User: A methionine on one helix of the target, an SCP2 sterol-binding domain-containing protein from Acidithiobacillus, sits among several side chains of my starting nanobody. How do swaps across this interface fare? Numbering is sequential along each chain.

Target: MERFLSIPWMEAYAAHCSADEALAAALKGFNASIEYGWLDTDYPNVYLTLVNGLPHGVTETLPKKAQLRVHASRETWMRIHQRELSGKKAFLTQQLQFRGSMLTLLKYMDPFNATFRRMGDIPANF

Starting nanobody: EVQLVESGGGLVQPGGSLRLSCTTSTSGFLVILMGWYRQAPGKQRELVASITYDGDTAYADSMKGRFTISRDNARNTVFLEMNNLTTEDTAVYYCNALVALSDEDSEYYWGQGTQVTVSS

Predicted structure:
Amino acid sequence: MERFLSIPWMEAYAAHCSADEALAAALKGFNASIEYGWLDTDYPNVYLTLVNGLPHGVTETLPKKAQLRVHASRETWMRIHQRELSGKKAFLTQQLQFRGSMLTLLKYMDPFNATFRRMGDIPANF
Amino acid sequence: EVQLVESGGGLVQPGGSLRLSCTTSTSGFLVILMGWYRQAPGKQRELVASITYDGDTAYADSMKGRFTISRDNARNTVFLEMNNLTTEDTAVYYCNALVALSDEDSEYYWGQGTQVTVSS
């Protein structure tokens, strides 16, 4: 069992999401690097690069610039992983804090919410 | 520079209503998410309601049915309609906004707060 938002965890998660045909179709046209991070721990950020909605790399080193950056507390990430809190609700209540390209976030809000729900499919420790 | 200015607070009797407003002053920046939080004496700040530019809303469970959030995108103004107020609604109400500062940057801002007092 890998740590939540570690490189091996993120690789398994990204592969899992890309295997979902409906989700892949909804993310068609999305090109960005996404930073996933923490508000209350010193764990490193992890970066997922998507090209046309498909995974093209996971790193802990910022490759150039993350167009979307999302951070949450350990507790918030646990509740999202347990599906006790949706990504969309967490954004609206500022438990997930988003920075970066806000028009991109709004355009892809529904598929992003679905990806947050899929986090619970990949076992993690916190 | 981004500034948030709350208004509409004051003294009201139990059972009464108030309408809070908050205008986010920007230099043409898009205001993505606006919301209301409150803090009663001796308590932590808690969410009341929030609303996106596209009109999606969230409410704290304890506020559902009595409070309504809305926004005027042309004026960057968010409103909180508070009905059937009780003394337990007494608090300082804070406006909050997520502002897109560029194609690549955004930041969260807080207002100074407006006092709402519900008492006989």
């Amino acid at each position: 069992m890998e740590r939540f938002l570690s490189i091996p965890w993120m690789e398994a998660y990204a592969a899992h999401c890309s295997a979902d045909e409906a989700l892949a179709a909804a993310l068609k046209g999305f090109n960005a690097s996404i930073e996933y991070g923490w508000l209350d721990t010193d764990y490193p950020n992890v970066y997922l690069t998507l090209v046309n909605g498909l995974p093209h790399g996971v790193t802990e080193t910022l490759p150039k610039k993350a167009q979307l950056r999302v951070h949450a507390s350990r507790e918030t990430w646990m509740r999202i992983h347990q599906r006790e809190l949706s990504g969309k609700k967490a954004f609206l209540t500022q438990q997930l804090q988003f920075r970066g390209s806000m028009l991109t976030l709004l355009k892809y809000m529904d598929p992003f919410n679905a990806t947050f729900r899929r986090m619970g499919d990949i076992p993690a420790n916190f | 520079e981004v500034q948030l200015v709350e208004s509409g607070g004051g003294l009201v009797q139990p059972g009464g209503s108030l309408r809070l407003s908050c205008t986010t002053s920007t230099s043409g920046f898009l205001v993505i998410l606006m919301g209301w939080y409150r803090q009663a004496p001796g308590k932590q700040r808690e969410l009341v309601a929030s609303i996106t530019y596209d009109g999606d809303t969230a409410y704290a469970d304890s506020m559902k049915g009595r409070f309504t959030i809305s926004r005027d995108n042309a004026r960057n103004t968010v409103f909180l309609e508070m009905n059937n107020l009780t003394t337990e609604d007494t608090a300082v109400y804070y406006c909050n906004a997520l502002v897109a500062l560029s194609d690549e940057d955004s930041e969260y801002y807080w207002g100074q707060g407006t006092q709402v007092t519900v008492s006989s």

Expert: That is the target's M102, near its F91 and L92. Every structure and binding effect here is computed, not measured. Each variant is compared with the template, the best design so far.

User: First is Y to L at position 108. This CDR3 tyrosine lies against target Q94, Q97 and R99 and hydrogen-bonds to F98's backbone. Do the predictions say to avoid the swap?

Expert: Not necessarily; it is predicted to be about neutral, and the template stays. Leucine only grazes target Q94 and R99, and neighbouring contacts to both disappear. The contacts don't explain why this costs so little.

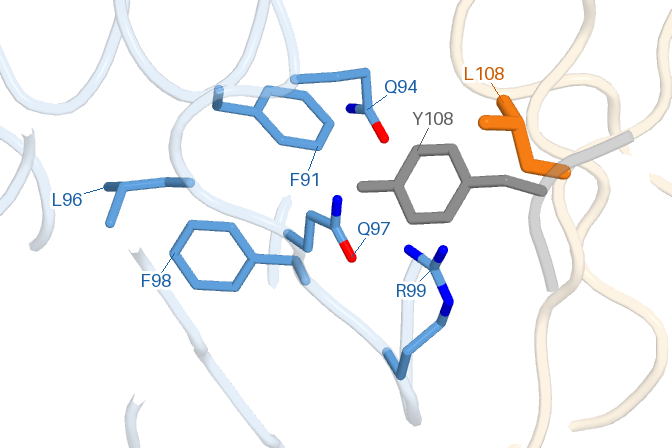
Y to L at position 108 near target Q94, Q97, F98 and R99, with the old side chain gray, the new one orange and target residues blue. Each close-up shows one of several predicted models, with close polar atoms joined by dashes; the text goes by what most predictions agree on, which may be fewer bonds.

User: Next are T to L at position 52 and D to E at 105. The CDR2 threonine brushes target F91 and L92; the CDR3 aspartate pairs with target R69. How would you characterise the impact on the modelled bound state?

Expert: It is predicted to be stabilised, and both swaps enter the template. Leucine nestles against target F91, L92, L106 and M109, while glutamate keeps the salt bridge. Covering that hydrophobic patch plausibly helps, though neither swap is isolated.

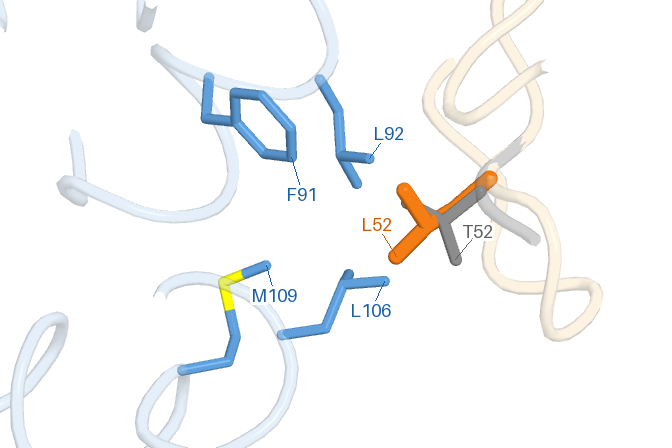
T to L at position 52 beside target F91, L92, L106 and M109.

User: Now L to Y at position 52 and E to Y at 105, replacing that leucine and the acid paired with target R69. Weaker or stronger in the model?

Expert: Much weaker, as predicted binding goes. Binder Y52 keeps the patch and reaches target K88, which gains a salt bridge from binder D54, but Y105 hardly touches R69. The lost charge pair or the extra bulk could be responsible.

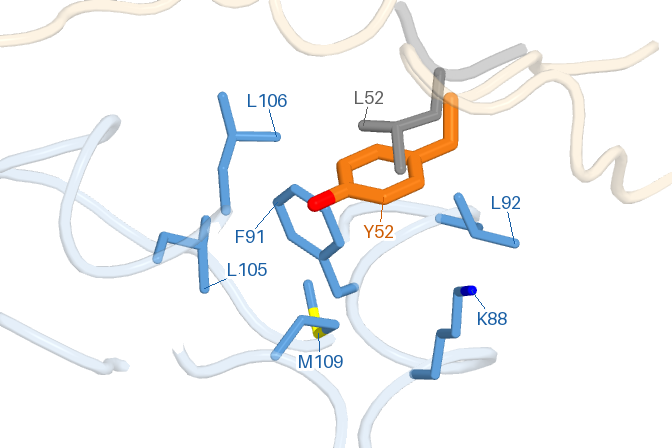
L to Y at position 52 among target K88, F91, L92, L106 and M109.

User: Take Y to L at position 59 and S to T at 106. The tyrosine skims target K89; the serine hydrogen-bonds to target G100's backbone and touches M102. Is predicted binding impaired?

Expert: Yes, it is modelled as weaker. Binder L59 has no lasting contact, and T106 keeps the hydrogen bond. Target M102 loses binder residues 98 and 106 but gains 30 and 103, so threonine's extra methyl may be disturbing the loop.

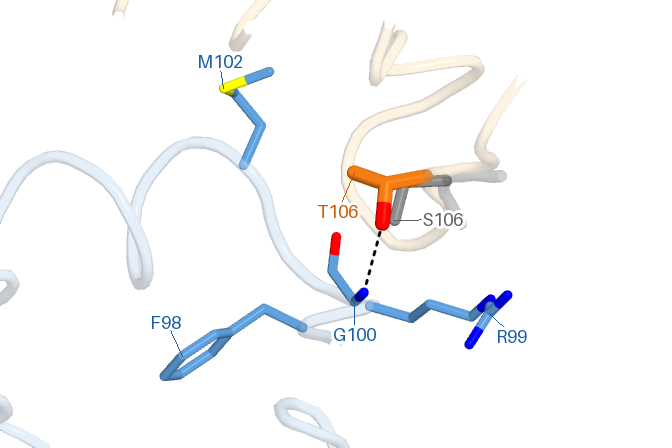
S to T at position 106 near target G100 and M102.

User: Should E to L at position 105 with Y to Q at 108 be avoided? The glutamate pairs with target R69, and the tyrosine spans target Q94 and Q97 to R99.

Expert: Yes, predicted binding drops sharply. Leucine forms no salt bridge, glutamine engages only Q94, and hydrophobic contacts with target F91 and M102 thin out. Since position 108 tolerates leucine, the missing acid is a suspect, though glutamine may contribute.

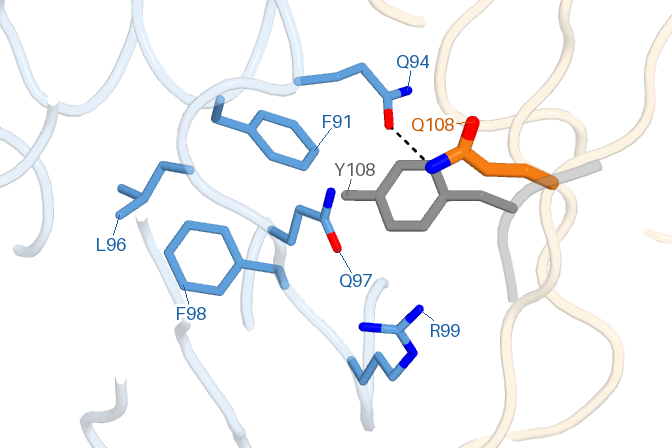
Y to Q at position 108 beside target Q94, Q97, F98 and R99.

User: Consider A to V at position 58 and E to I at 104. The alanine rests on target L92; the glutamate forms a salt bridge with target K65. What happens to the modelled bound state?

Expert: It is predicted to be more stable, so both swaps join the template. Valine reaches target K89, L92 and T93. Isoleucine leans on target Q67, with a backbone hydrogen bond to R69. Added packing at either position may outweigh the lost salt bridge.

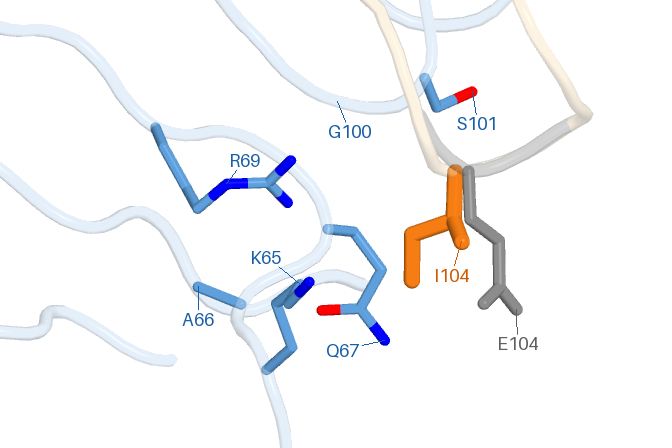
E to I at position 104 near target K65, Q67 and R69.

User: Then V to L at position 58, the valine on target K89, L92 and T93, with S to H at 106, the serine by target G100 and M102. Weaker or stronger?

Expert: The prediction is far weaker. Leucine loses T93, and histidine bonds to target F98's backbone instead of G100's. Binder L33, Y37 and S50 each lose a contact along target F91 to Q94, suggesting that the larger side chains shift the nanobody.

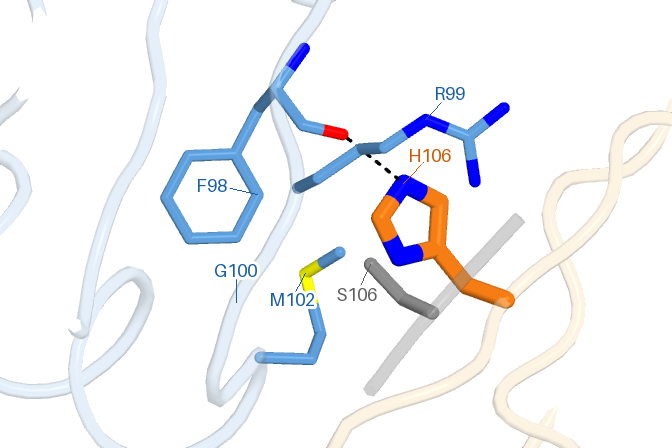
S to H at position 106 beside target F98, G100 and M102.

User: The aspartate at position 56 forms a salt bridge with target K88. Does D to N there impair predicted binding?

Expert: No, it is expected to be preserved, and the template is unchanged. Asparagine scarcely reaches K88. That charge pair seems dispensable, perhaps because water competes for it.

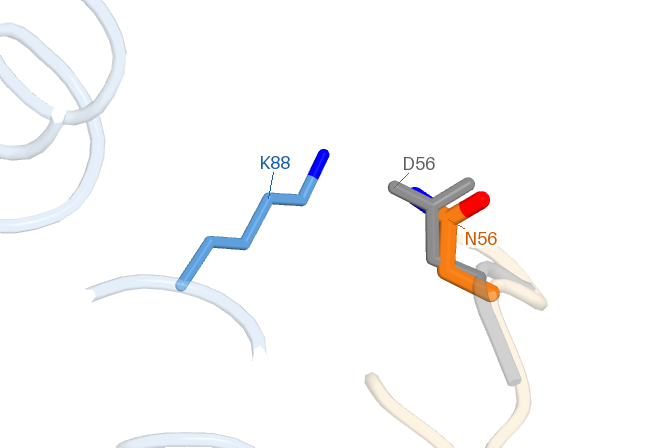
D to N at position 56 beside target K88.

User: Should L to F at position 33 with S to F at 50 be avoided? The CDR1 leucine sits on target F91 and L92, and the serine hydrogen-bonds to L92's backbone.

Expert: Yes, predicted binding falls steeply. The model cannot place this variant reliably, so its contacts are unknown. Two rings may overcrowd the space, and phenylalanine lacks serine's hydroxyl.

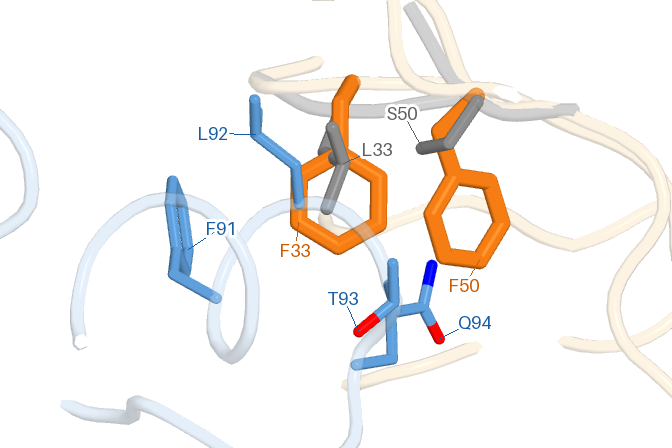
L to F at position 33 and S to F at 50, laid onto the template's pose near target F91 to Q94.

User: The isoleucine at position 32 touches target M102 and L106. How does I to W affect the modelled bound state?

Expert: It is predicted to be destabilised. Tryptophan keeps both contacts and adds target L103, but binder L52 loses target M109 and binder I104 loses Q67. The large ring probably displaces its neighbours.

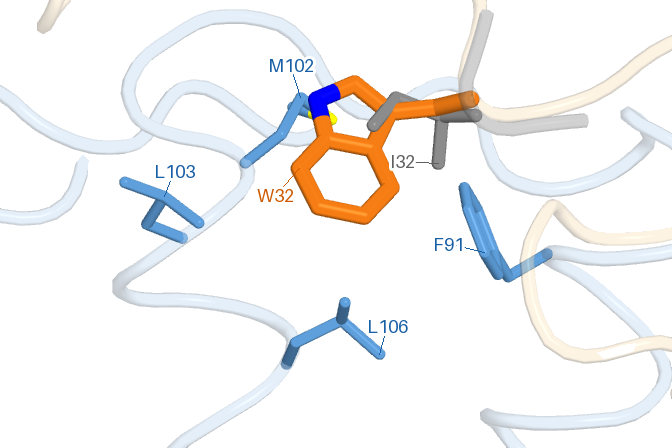
I to W at position 32 against target M102, L103 and L106.

User: Weaker or stronger with N to S at position 96, where the asparagine hydrogen-bonds to target Q94?

Expert: Stronger, according to the prediction, and serine enters the template. It also bonds to Q94, so the contacts don't explain the gain; the smaller side chain may simply fit more easily.

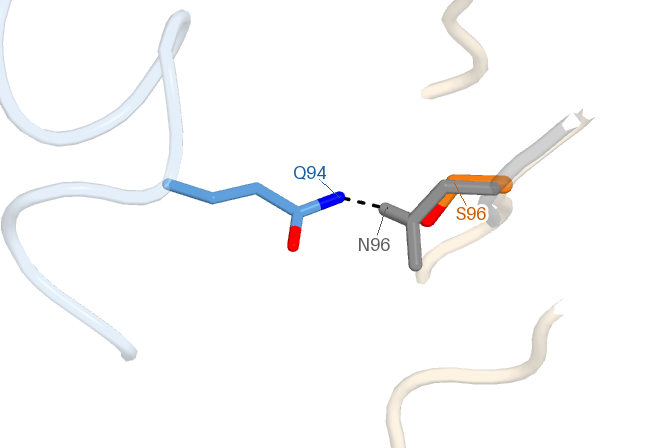
N to S at position 96 beside target Q94.

User: Now I to E at position 104 with S to T at 106. The isoleucine here only brushes target R69, G100 and S101; the serine meets G100 and M102. Is predicted binding impaired?

Expert: Yes, it is modelled as severely impaired. Glutamate does not regain its salt bridge with target K65. Threonine keeps serine's contacts, but binder L98 again leaves target M102, which hints at loop crowding without clearing the glutamate.

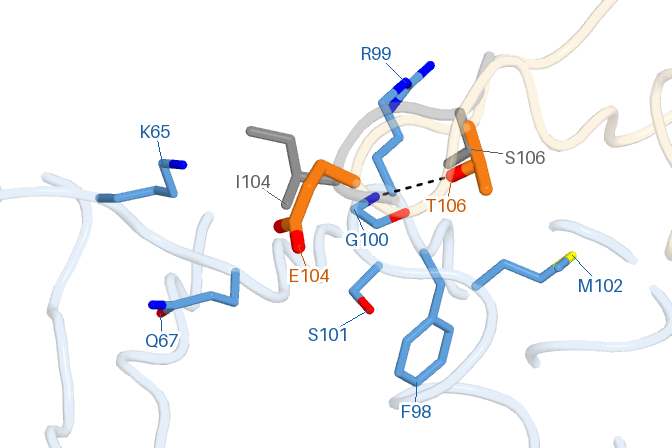
S to T at position 106 and I to E at 104 near target K65, G100, S101 and M102.

User: Should E to D at position 105 be avoided? The glutamate now pairs with both target K65 and R69.

Expert: Not necessarily; predicted binding is about the same, and the template keeps glutamate. Aspartate makes both salt bridges, so charge seems to matter more than length. That points to leucine 52 as the source of their earlier joint gain.

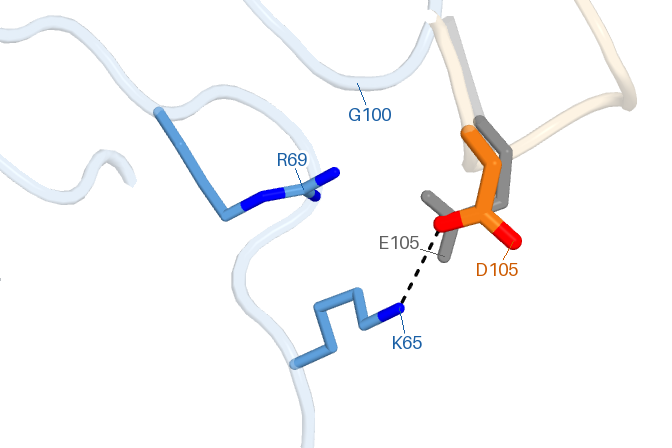
E to D at position 105 near target K65 and R69.

User: How does the modelled bound state respond to L to F at position 33, on target F91 and L92, plus S to T at 106, by target G100 and M102?

Expert: It is predicted to be greatly destabilised, with no trustworthy pose. Both variants with phenylalanine at 33 end this way, suggesting a tight fit there, though that swap never appears alone.

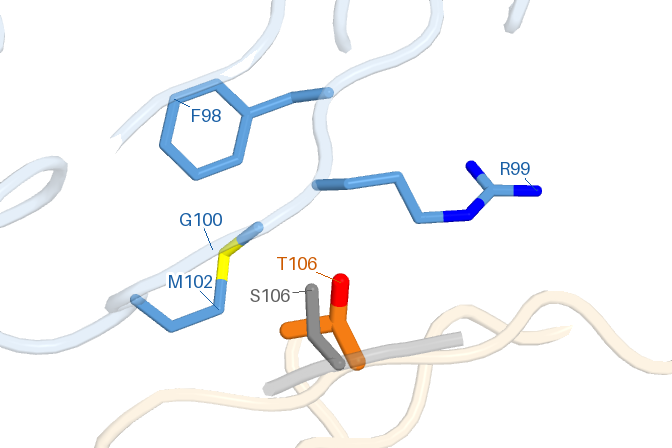
S to T at position 106 near target F98, G100 and M102.

User: Take I to R at position 32, on target M102 and L106, with L to I at 52, on target F91, L92 and M109. Weaker or stronger?

Expert: Far weaker in the prediction, and the binder's placement is uncertain. A charge on this greasy surface is probably costly, and isoleucine's branching may also fit poorly.

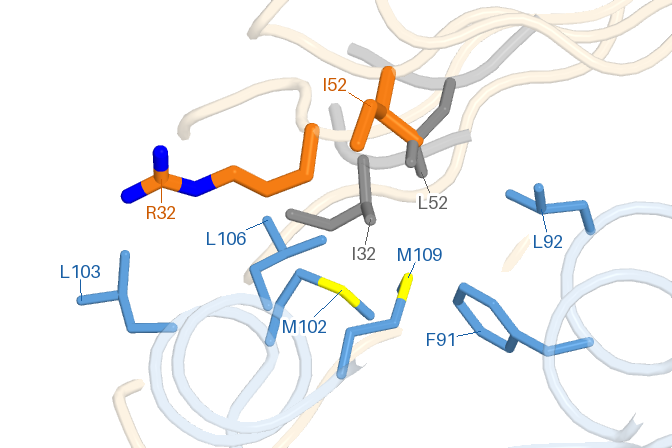
I to R at position 32 and L to I at 52 near target F91, L92, M102, L106 and M109.

User: Which design comes out best?

Expert: The template carrying L52, V58, S96, I104 and E105. It is predicted to bind far better than the start, with a confidently modelled interface.

Final nanobody: EVQLVESGGGLVQPGGSLRLSCTTSTSGFLVILMGWYRQAPGKQRELVASILYDGDTVYADSMKGRFTISRDNARNTVFLEMNNLTTEDTAVYYCSALVALSDIESEYYWGQGTQVTVSS

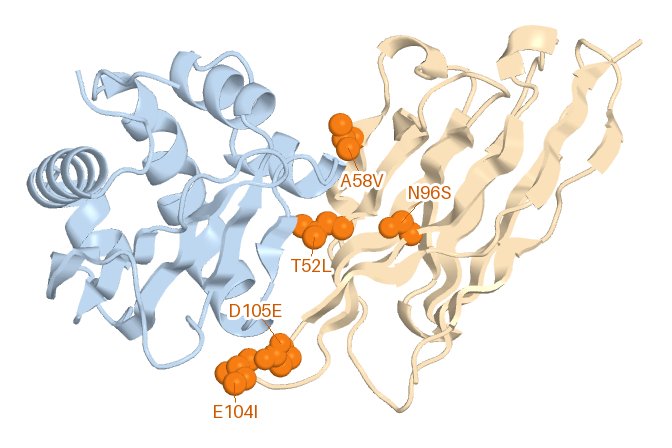
The final complex, with the target pale blue, the binder pale orange and side chains that differ from the start as orange spheres.

User: What does this target want from a binder?

Expert: The predictions favor moderately sized aliphatic side chains on the helical patch around target F91, L92, M102 and L106: binder I32, L33, L52, V58 and L98. They favor serines at binder positions 50, 96 and 106, bonding to target L92's backbone, Q94 and G100's backbone, and either acid at 105 facing target K65 and R69. Isoleucine appears preferable to glutamate at 104, while the charge at 56 and the ring at 108 look individually dispensable.

They disfavor tryptophan at 32 and, on evidence from paired swaps only, arginine at 32, rings at 33, 50 or 52, anything larger than serine at 106, and losing the acid at 105.